Designing a minibinder for an archaeal Nudix protein

The target is a Nudix hydrolase domain-containing protein from Archaea, and the sequence used may be just one domain of it. The site is mostly loops, with a few helix and strand residues, and mixes hydrophobic side chains with several lysines.

Target sequence: MIKKIDSDLYKKIVENIPIPCVDVMVFDKNLEKTLLFLRKNHPAKGENFSIGGRLHKGETLIECAQRNLEKETGLKIKKNKFFYVGVINEIFENSMFEGVSTHNLVHYFALKLNCNPFISLDNQHSKFEWFIIHDETLHSYIKEKINKSLEYFKNGKKG

Starting binder: MSEETIVKILERLLDILQRVIEFLDDELEEREENGDGDGDGSVTEILEALLEIAEEMQFEVAMLLVRLKREMEERNGDDDDER

Predicted complex (target, then binder):
């Protein structure tokens, strides 16, 4: 059973150790766009970032990926559609706690949709937006995760 | 019609789509295991097209739900952020 961590205890945890996280890099069928959302909280406030969150005690990486995707999008995707890409250190000067920096140890999976979503769902009114994979304005951590995910698909693995 | 009713409809539509997708996935996997020589490759192509349509609908309905739930929750404030 996953318990909610007391805020004061969690602050001490964030201050002292890297936090394990799992992200899901979502791509359209043609691998031309990736689905990101605008963060409204620290870390990375104001950046378009990948779906993800903290790994819970007792949860495997794939279970966490599945949970985070469903929480953010409502999509219930089978485990075999998620492909493990790797791990990255995401370090930010800010966090949810004033004066406390962020260090996330982020494992990420890639997910290729079997569709190219159409524009009729106005992304300007939703949490999410599709970004072209070569968008140079994206945060360096996002660009790295995009590039590594695309290398996975280029090597002939079918999602 | 209330927002809660619309959410309920969309959630039911997602459930139906999920079951359709699972059925089509299982059928296509069975055909692949038995070889694509069971007499008609055009049926396989139709099933593949239906799966693509169902998955596109699933994604679009899910995004509508996210948007609607977010708008309803904005009147109540943000919930926790686990990053």
């Amino acid at each position: 059973m996953i318990k909610k961590i007391d805020s004061d205890l969690y602050k001490k945890i964030v201050e002292n150790i890297p936090i394990p996280c799992v992200d899901v890099m979502v791509f359209d069928k043609n691998l031309e766009k990736t689905l990101l959302f605008l963060r409204k909280n620290h870390p990375a406030k104001g950046e378009n970032f990948s779906i993800g969150g903290r790994l819970h005690k007792g949860e495997t990486l794939i279970e966490c990926a599945q949970r985070n995707l469903e929480k953010e999008t409502g999509l219930k995707i089978k485990k075999n559609k998620f492909f493990y890409v790797g791990v990255i250190n995401e370090i930010f000067e800010n966090s949810m706690f004033e004066g406390v920096s962020t260090h996330n140890l982020v494992h990420y999976f890639a997910l290729k949709l079997n569709c190219n979503p159409f524009i009729s769902l106005d992304n300007q009114h939703s949490k999410f937006e599709w970004f072209i994979i070569h968008d140079e304005t994206l945060h360096s951590y996002i660009k790295e995760k995009i590039n590594k995910s695309l290398e996975y698909f280029k090597n002939g693995k079918k999602g | 019609m209330s927002e809660e009713t619309i959410v309920k409809i969309l959630e039911r539509l997602l459930d139906i789509l999920q079951r359709v997708i699972e059925f089509l996935d299982d059928e296509l996997e069975e055909r692949e295991e038995n070889g694509d020589g069971d007499g008609d490759g055009s049926v396989t192509e139709i099933l593949e097209a239906l799966l693509e349509i169902a998955e596109e609908m699933q994604f679009e309905v899910a995004m509508l739900l996210v948007r609607l739930k977010r708008e309803m929750e904005e009147r109540n404030g943000d919930d926790d952020d686990e990053r």

The binder has 83 residues, forming two helices and a flexible-looking acidic tail. Its second helix lies along the target's T73 to K76 and L113 to W130. All structures and binding effects here are computed, and none is measured. Each variant is compared with the baseline, the best design up to that point, and swaps always refer to the binder.

Suppose someone claims that E52D/M63K/L64R/E71P would impair recognition of the target. Is that true? Yes, predicted recognition is impaired, and the variant cannot be placed reliably. In the baseline, E52 pairs with target K29, M63 rests against target T73, L121 and F128, and L64 meets target L121. Two positive charges on this greasy patch and a proline in the helix are plausible culprits, but none is tested alone. The baseline stays.

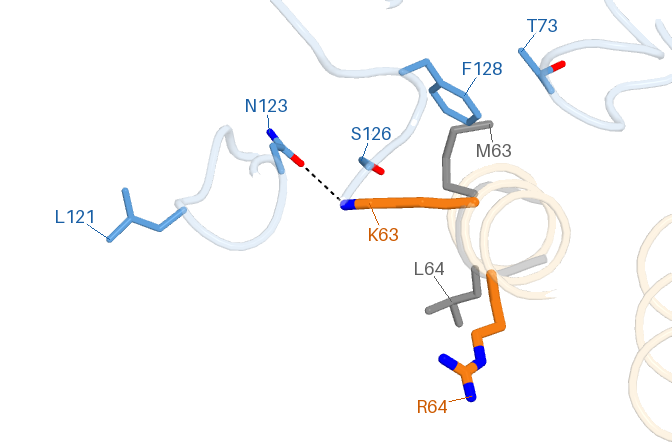
M63K and L64R near target T73, L121 and F128, with old side chains gray, new ones orange and target residues blue. Each close-up shows one of several predicted models, with close polar atoms joined by dashes; the text follows the consensus of the predictions, so the two can differ.

If the binder carried E60Y/E71H/D81Y/E82Q, would it bind more strongly? No, predicted binding stays about the same. Y60 keeps the glutamate's hydrogen bond to the target's F118 backbone and adds contact with target P117, I119 and L121. In the tail, however, position 81 loses a salt bridge to target R39 and position 82 a hydrogen bond to target H56, while H71 finds no lasting partner. Gains and losses may cancel, and the swaps are dropped.

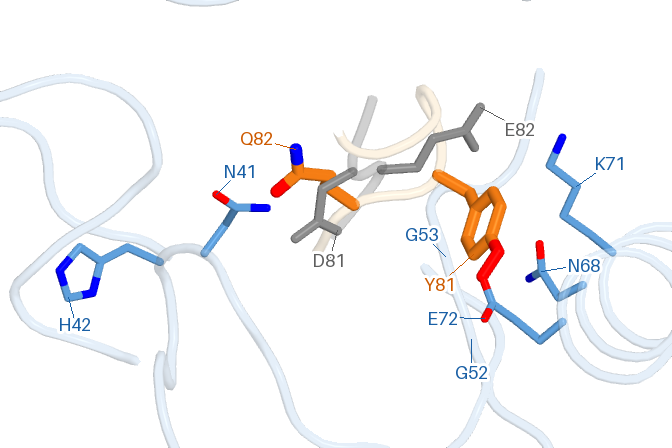
E82Q and D81Y with target N41, H42, N68, K71 and E72.

How would you characterise the impact of A62V/V66A on the bound state? The modelled complex is destabilised, so the baseline stands. A62 sits against target L75, and the larger valine also reaches target T73. Meanwhile the shortened residue 66 gives up T73, keeping target K127 and F128. The binder shifts and M63 loses T73 too, which suggests that moving bulk along this helix spoils its fit.

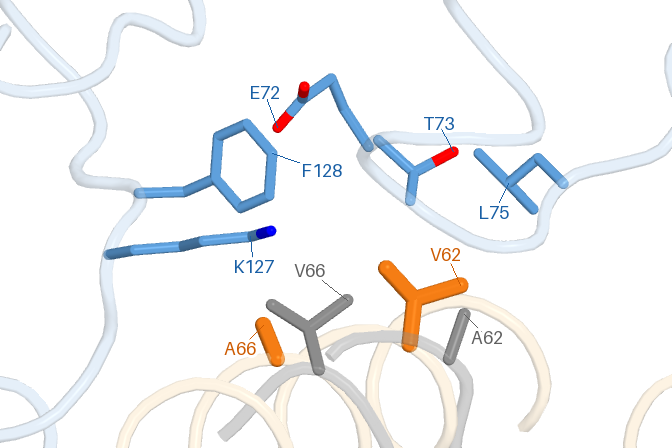
V66A and A62V with target T73, L75, K127 and F128.

True or false: D36E/E60V/M63L/R83N would impair recognition? True, recognition is predicted to suffer. V60 touches target I119 but cannot hydrogen-bond to the F118 backbone, and L63 no longer reaches target F128. N83 loses all the arginine's contacts, including a salt bridge to target D23, while loop position 36 stays off the interface. The binder moves, and blame cannot be assigned to one swap. None is kept.

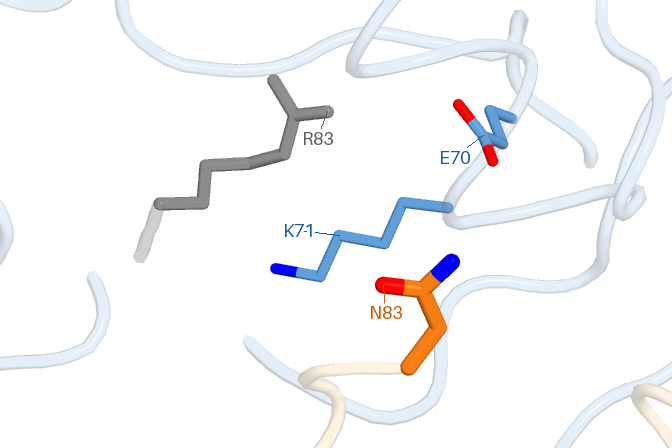
R83N with target E70 and K71, the old binder laid onto the new pose.

Would D26H/R70I strengthen binding? No, expected binding is about level, and the baseline is retained. D26, on the first helix, only grazes target K78, and histidine makes no lasting contact. I70 still leans on target K127. It gives up the arginine's hydrogen bond to the target's S126 backbone but also removes a positive charge near target K40, possibly an even trade.

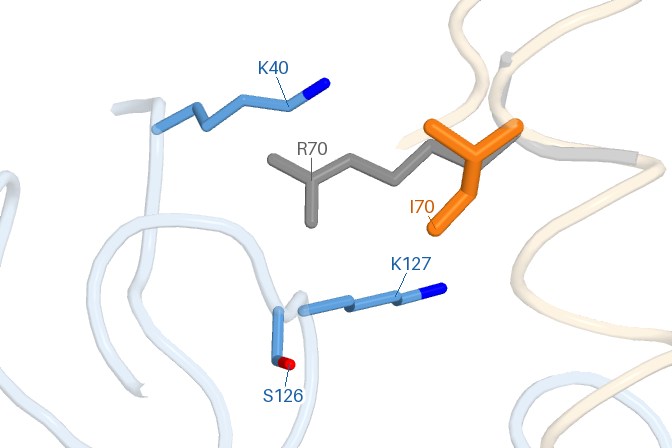
R70I with target K40, S126 and K127.

What does M63L alone do to the bound state? It destabilises the predicted complex and is discarded. Methionine spans target T73, L121 and F128, whereas leucine holds only T73, and the neighbouring binder residue L64 also leaves L121. Both side chains are hydrophobic, so the likely difference in this setting is the reach of methionine's longer, unbranched chain.

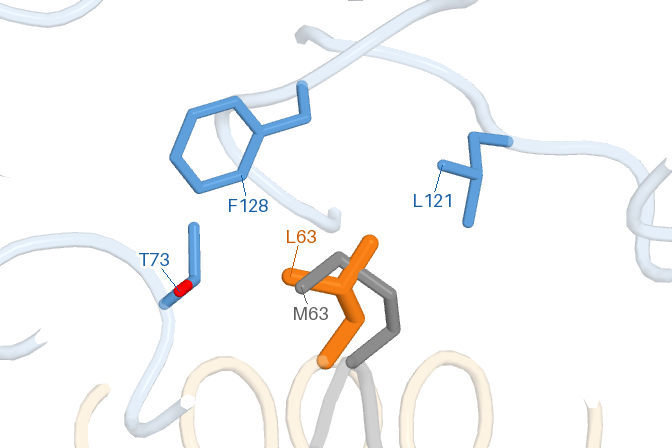
M63L with target T73, L121 and F128.

Is it true that D26T would impair recognition? No, predicted recognition holds steady. The aspartate's faint contact with target K78 disappears, and threonine puts nothing in its place. As the histidine variant also suggests, position 26 seems to contribute little in this pose. The baseline is unchanged.

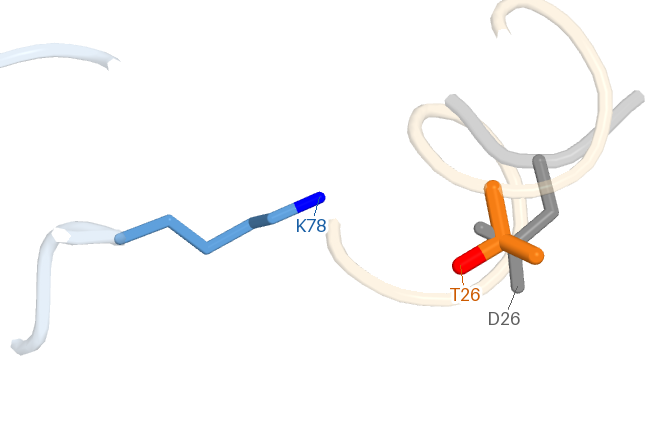
D26T with target K78.

With E71Q, would the binder hold the target more tightly? Yes, predicted binding gets stronger, and this becomes the baseline. Near the end of the second helix, glutamate merely brushes target H125, while glutamine settles against it. A neutral amide of the same length may suit that ring better. Removing the charge may not be enough, since the earlier H71 made no stable contact.

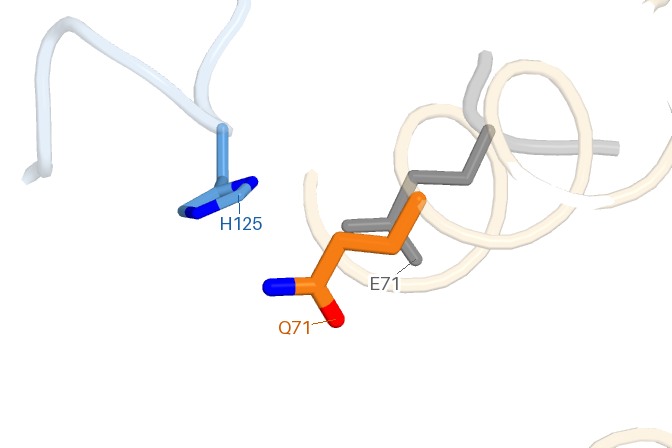
E71Q with target H125.

How does Q18T/I21V affect the bound state? The computed complex is stabilised, and both swaps are carried forward. T18 loses the glutamine's hydrogen bond to the target's K76 backbone, and position 21 has no steady target contact before or after, so local contacts do not explain the gain. Elsewhere, binder E22, L51 and E52 come to rest against target K78, N114 and C115, respectively. Smaller side chains on the first helix may let the binder seat differently.

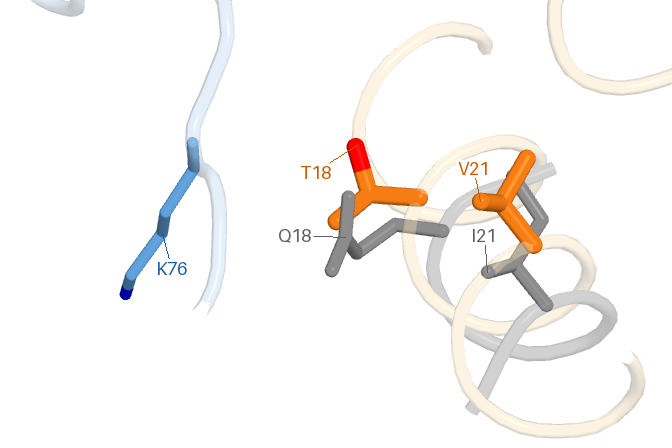
Q18T and I21V with target K76.

Would it be true to say that M63L/R83Q impairs recognition? No, modelled recognition is about the same, and neither swap is adopted. This time L63 keeps target T73 and F128 and adds I119, so the cost of leucine apparently depends on its surroundings. Q83 sheds the arginine's contacts, and the rest of the tail loses several polar links, hinting that these matter little.

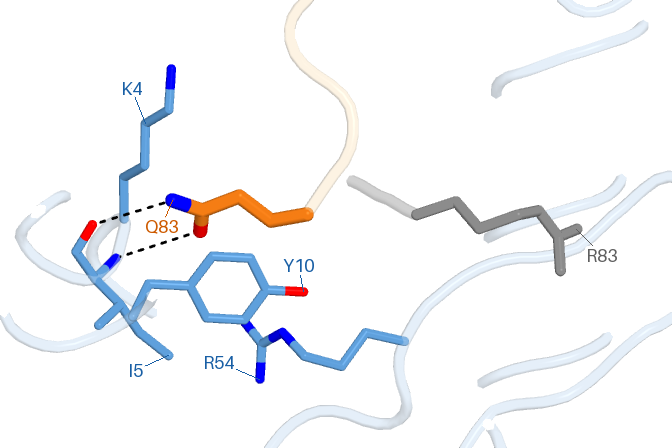
R83Q with target K4, I5, Y10 and R54, the old binder laid onto the new pose.

If the binder carried T18Q/F59I/A62L/E74Q, would binding get stronger? No, it is predicted to be far weaker, with no trustworthy bound arrangement, so the baseline holds. There, F59 lies against target L35, P117 and W130, and A62 sits close to target G74 and L75. Losing the aromatic ring and crowding the alanine's space could each be damaging. T18Q restores a starting residue and position 74 had no stable contact, so those two are less likely causes.

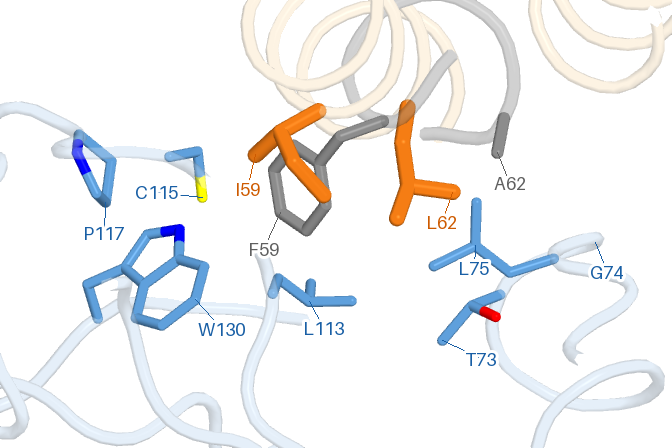
F59I and A62L with target T73, G74, L75, P117 and W130.

How would you describe the effect of D25K/E29Q/E52D/D80S on the bound state? The prediction is severe destabilisation, again without a reliable placement, and the variant is set aside. In the baseline, binder D25, E52 and D80 form salt bridges with target K81, K29 and K4, while binder E29 only skims target N80. The swaps reverse, shorten and remove those three acids, respectively, probably spoiling the charge match. E52D appears in both this variant and the first, but never alone.

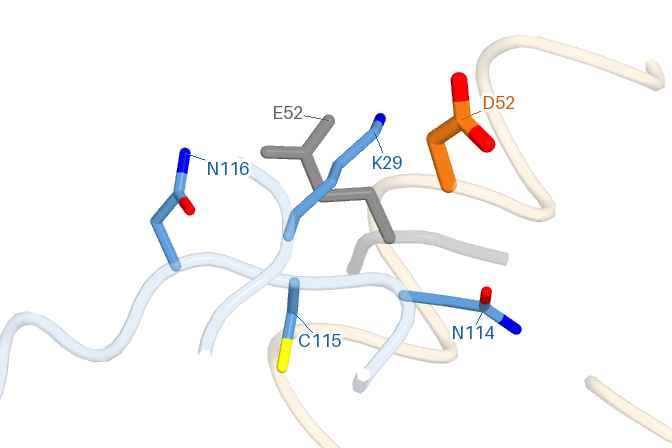
E52D with target K29, N114, C115 and N116.

True or false: F59Y/E60L would impair recognition? False, expected recognition stays steady. Y59 keeps a ring against target P117 and W130, losing L35 but adding a hydrogen bond to W130. L60 meets target I119 and L121, where glutamate was only loosely engaged. Position 59 thus appears to tolerate a second aromatic residue, though the baseline remains as it was.

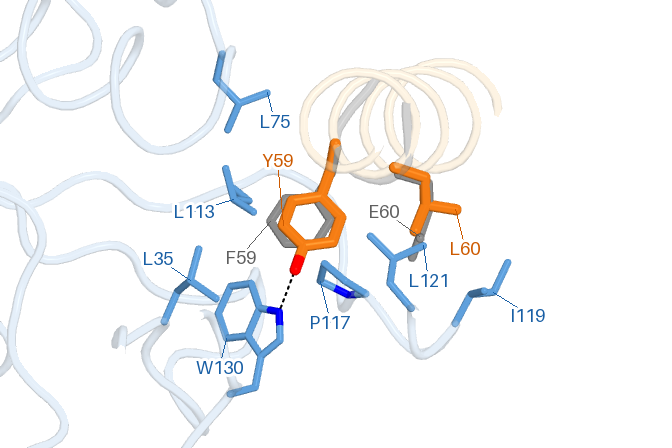
F59Y and E60L with target L35, P117, I119, L121 and W130.

Would R83N by itself strengthen binding? No, computed binding barely changes, so arginine stays in the baseline. The terminal arginine bridges to target D23 and contacts target R39, P43, S50 and G52, while asparagine just grazes target R39 and K71, and the binder shifts. Those many contacts seem to be worth little, perhaps because the tail is mobile and the arginine also sits near the like charge of R39.

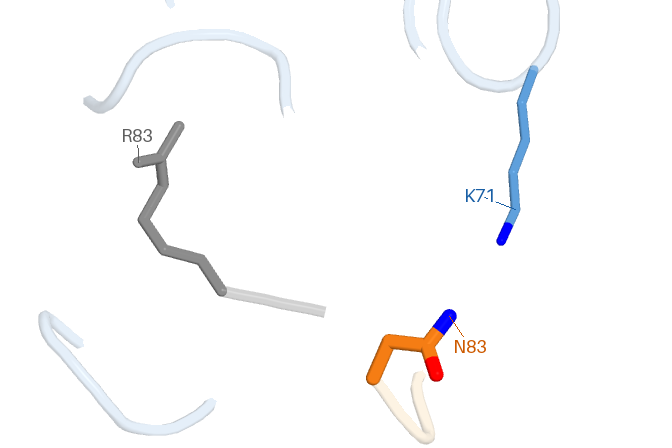
R83N with target K71, the old binder laid onto the new pose.

What is the impact of E22Y/E56A/E82W/R83Q on the bound state? It is predicted to be stabilised, giving a new baseline. Y22 lies along target K76 and K78, where glutamate met only K78, and aromatic rings suit lysine's aliphatic stem. A56 keeps target C115 and exchanges P117 for F118. Tail residues 82 and 83 let go of the target. As the binder shifts, its D25 gains a salt bridge to target K78 and its E60 hydrogen-bonds to the target's F118 backbone. The credit belongs to the set.

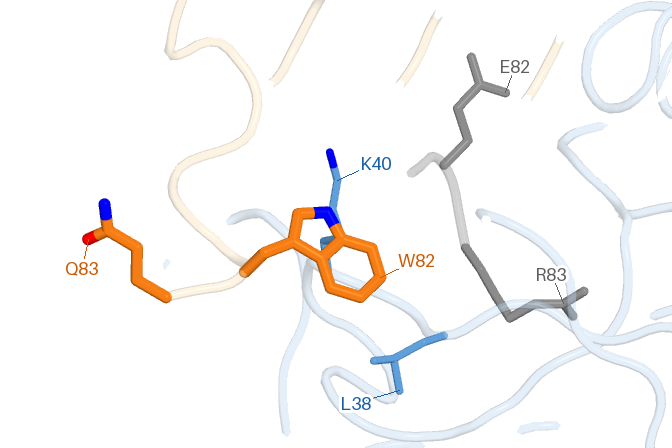
R83Q and E82W with target L38 and K40, the old binder laid onto the new pose.

Is it true that A56W/E60F/M63I/D81Y would impair recognition? Yes, modelled recognition is impaired, and the swaps are dropped. W56 keeps target C115 but trades F118 for P117. F60 loses the glutamate's hydrogen bonds to the target's F118 and I119 backbone and finds no replacement. I63 retains target T73 and F128, and position 81 stays unengaged. Two large rings may displace the helix, whose V66 leaves target K127 and F128.

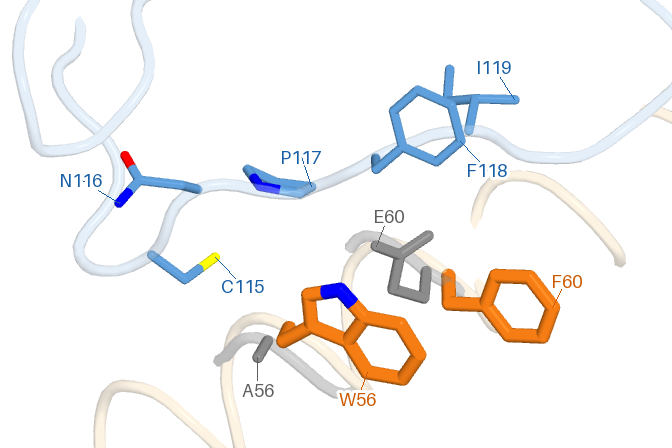
A56W and E60F with target C115, P117, F118 and I119.

If the binder carried A62G, would binding get stronger? No, it is predicted to weaken greatly, so alanine stays. Its methyl group rests on target L75, whereas glycine only brushes target T73 and G74. The binder shifts, and its D25 loses the salt bridge to target K78. Removing the methyl probably leaves a gap and makes the helix less stable.

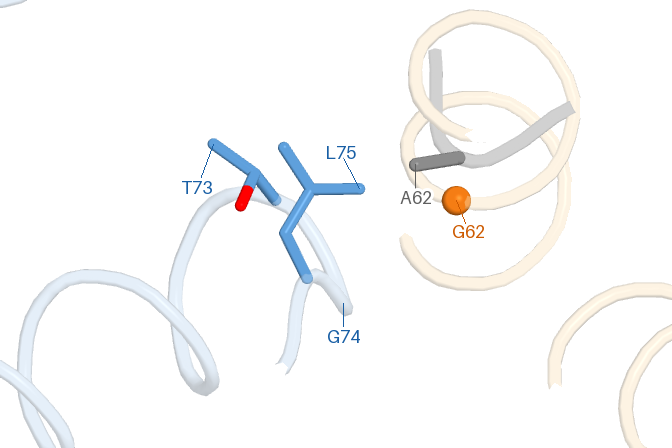
A62G with target T73, G74 and L75.

The best design overall carries Q18T/I21V/E22Y/E56A/E71Q/E82W/R83Q. It is predicted to bind far better than the start, and its interface is modelled with confidence.

Final binder: MSEETIVKILERLLDILTRVVYFLDDELEEREENGDGDGDGSVTEILEALLEIAEAMQFEVAMLLVRLKRQMEERNGDDDDWQ

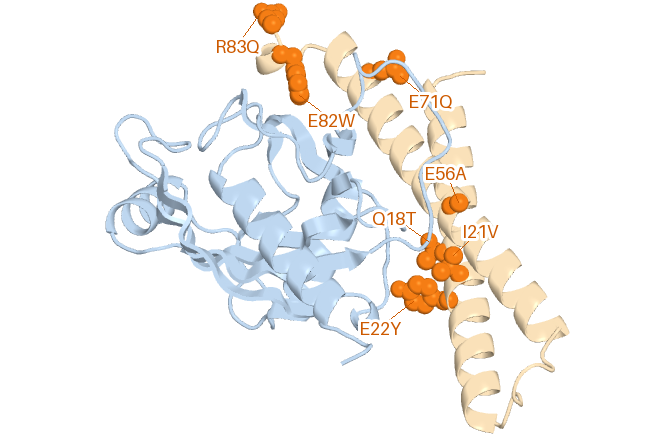
The whole final complex, with the target pale blue, the binder pale orange and side chains that differ from the start as orange spheres.

The predictions favor a binder whose second helix presents a closely fitted hydrophobic face. Position 59 suits an aromatic ring against target W130, and position 62 suits alanine against target L75: glycine alone is very costly, and both variants with larger residues there also fare worse. M63 and V66 cover target T73 and F128, with methionine the safer choice at 63.

Around that core, the predictions favor glutamine at 71 against target H125, the one gain traced to a single swap. With less direct evidence, they favor tyrosine at 22 along target K76 and K78, smaller residues at 18, 21 and 56, and acids at 25 and 52 facing the target's lysines. Binder E60 and R67 add hydrogen bonds to the target's loop backbone, although position 60 tolerates some alternatives. Changes to avoid, judging from combined variants, are positive charges at 63 and 64, proline in the helix, large rings at 56 and 60 together, and disruption of the acid-lysine pairs. Contacts made by the tail appear to add little to predicted binding.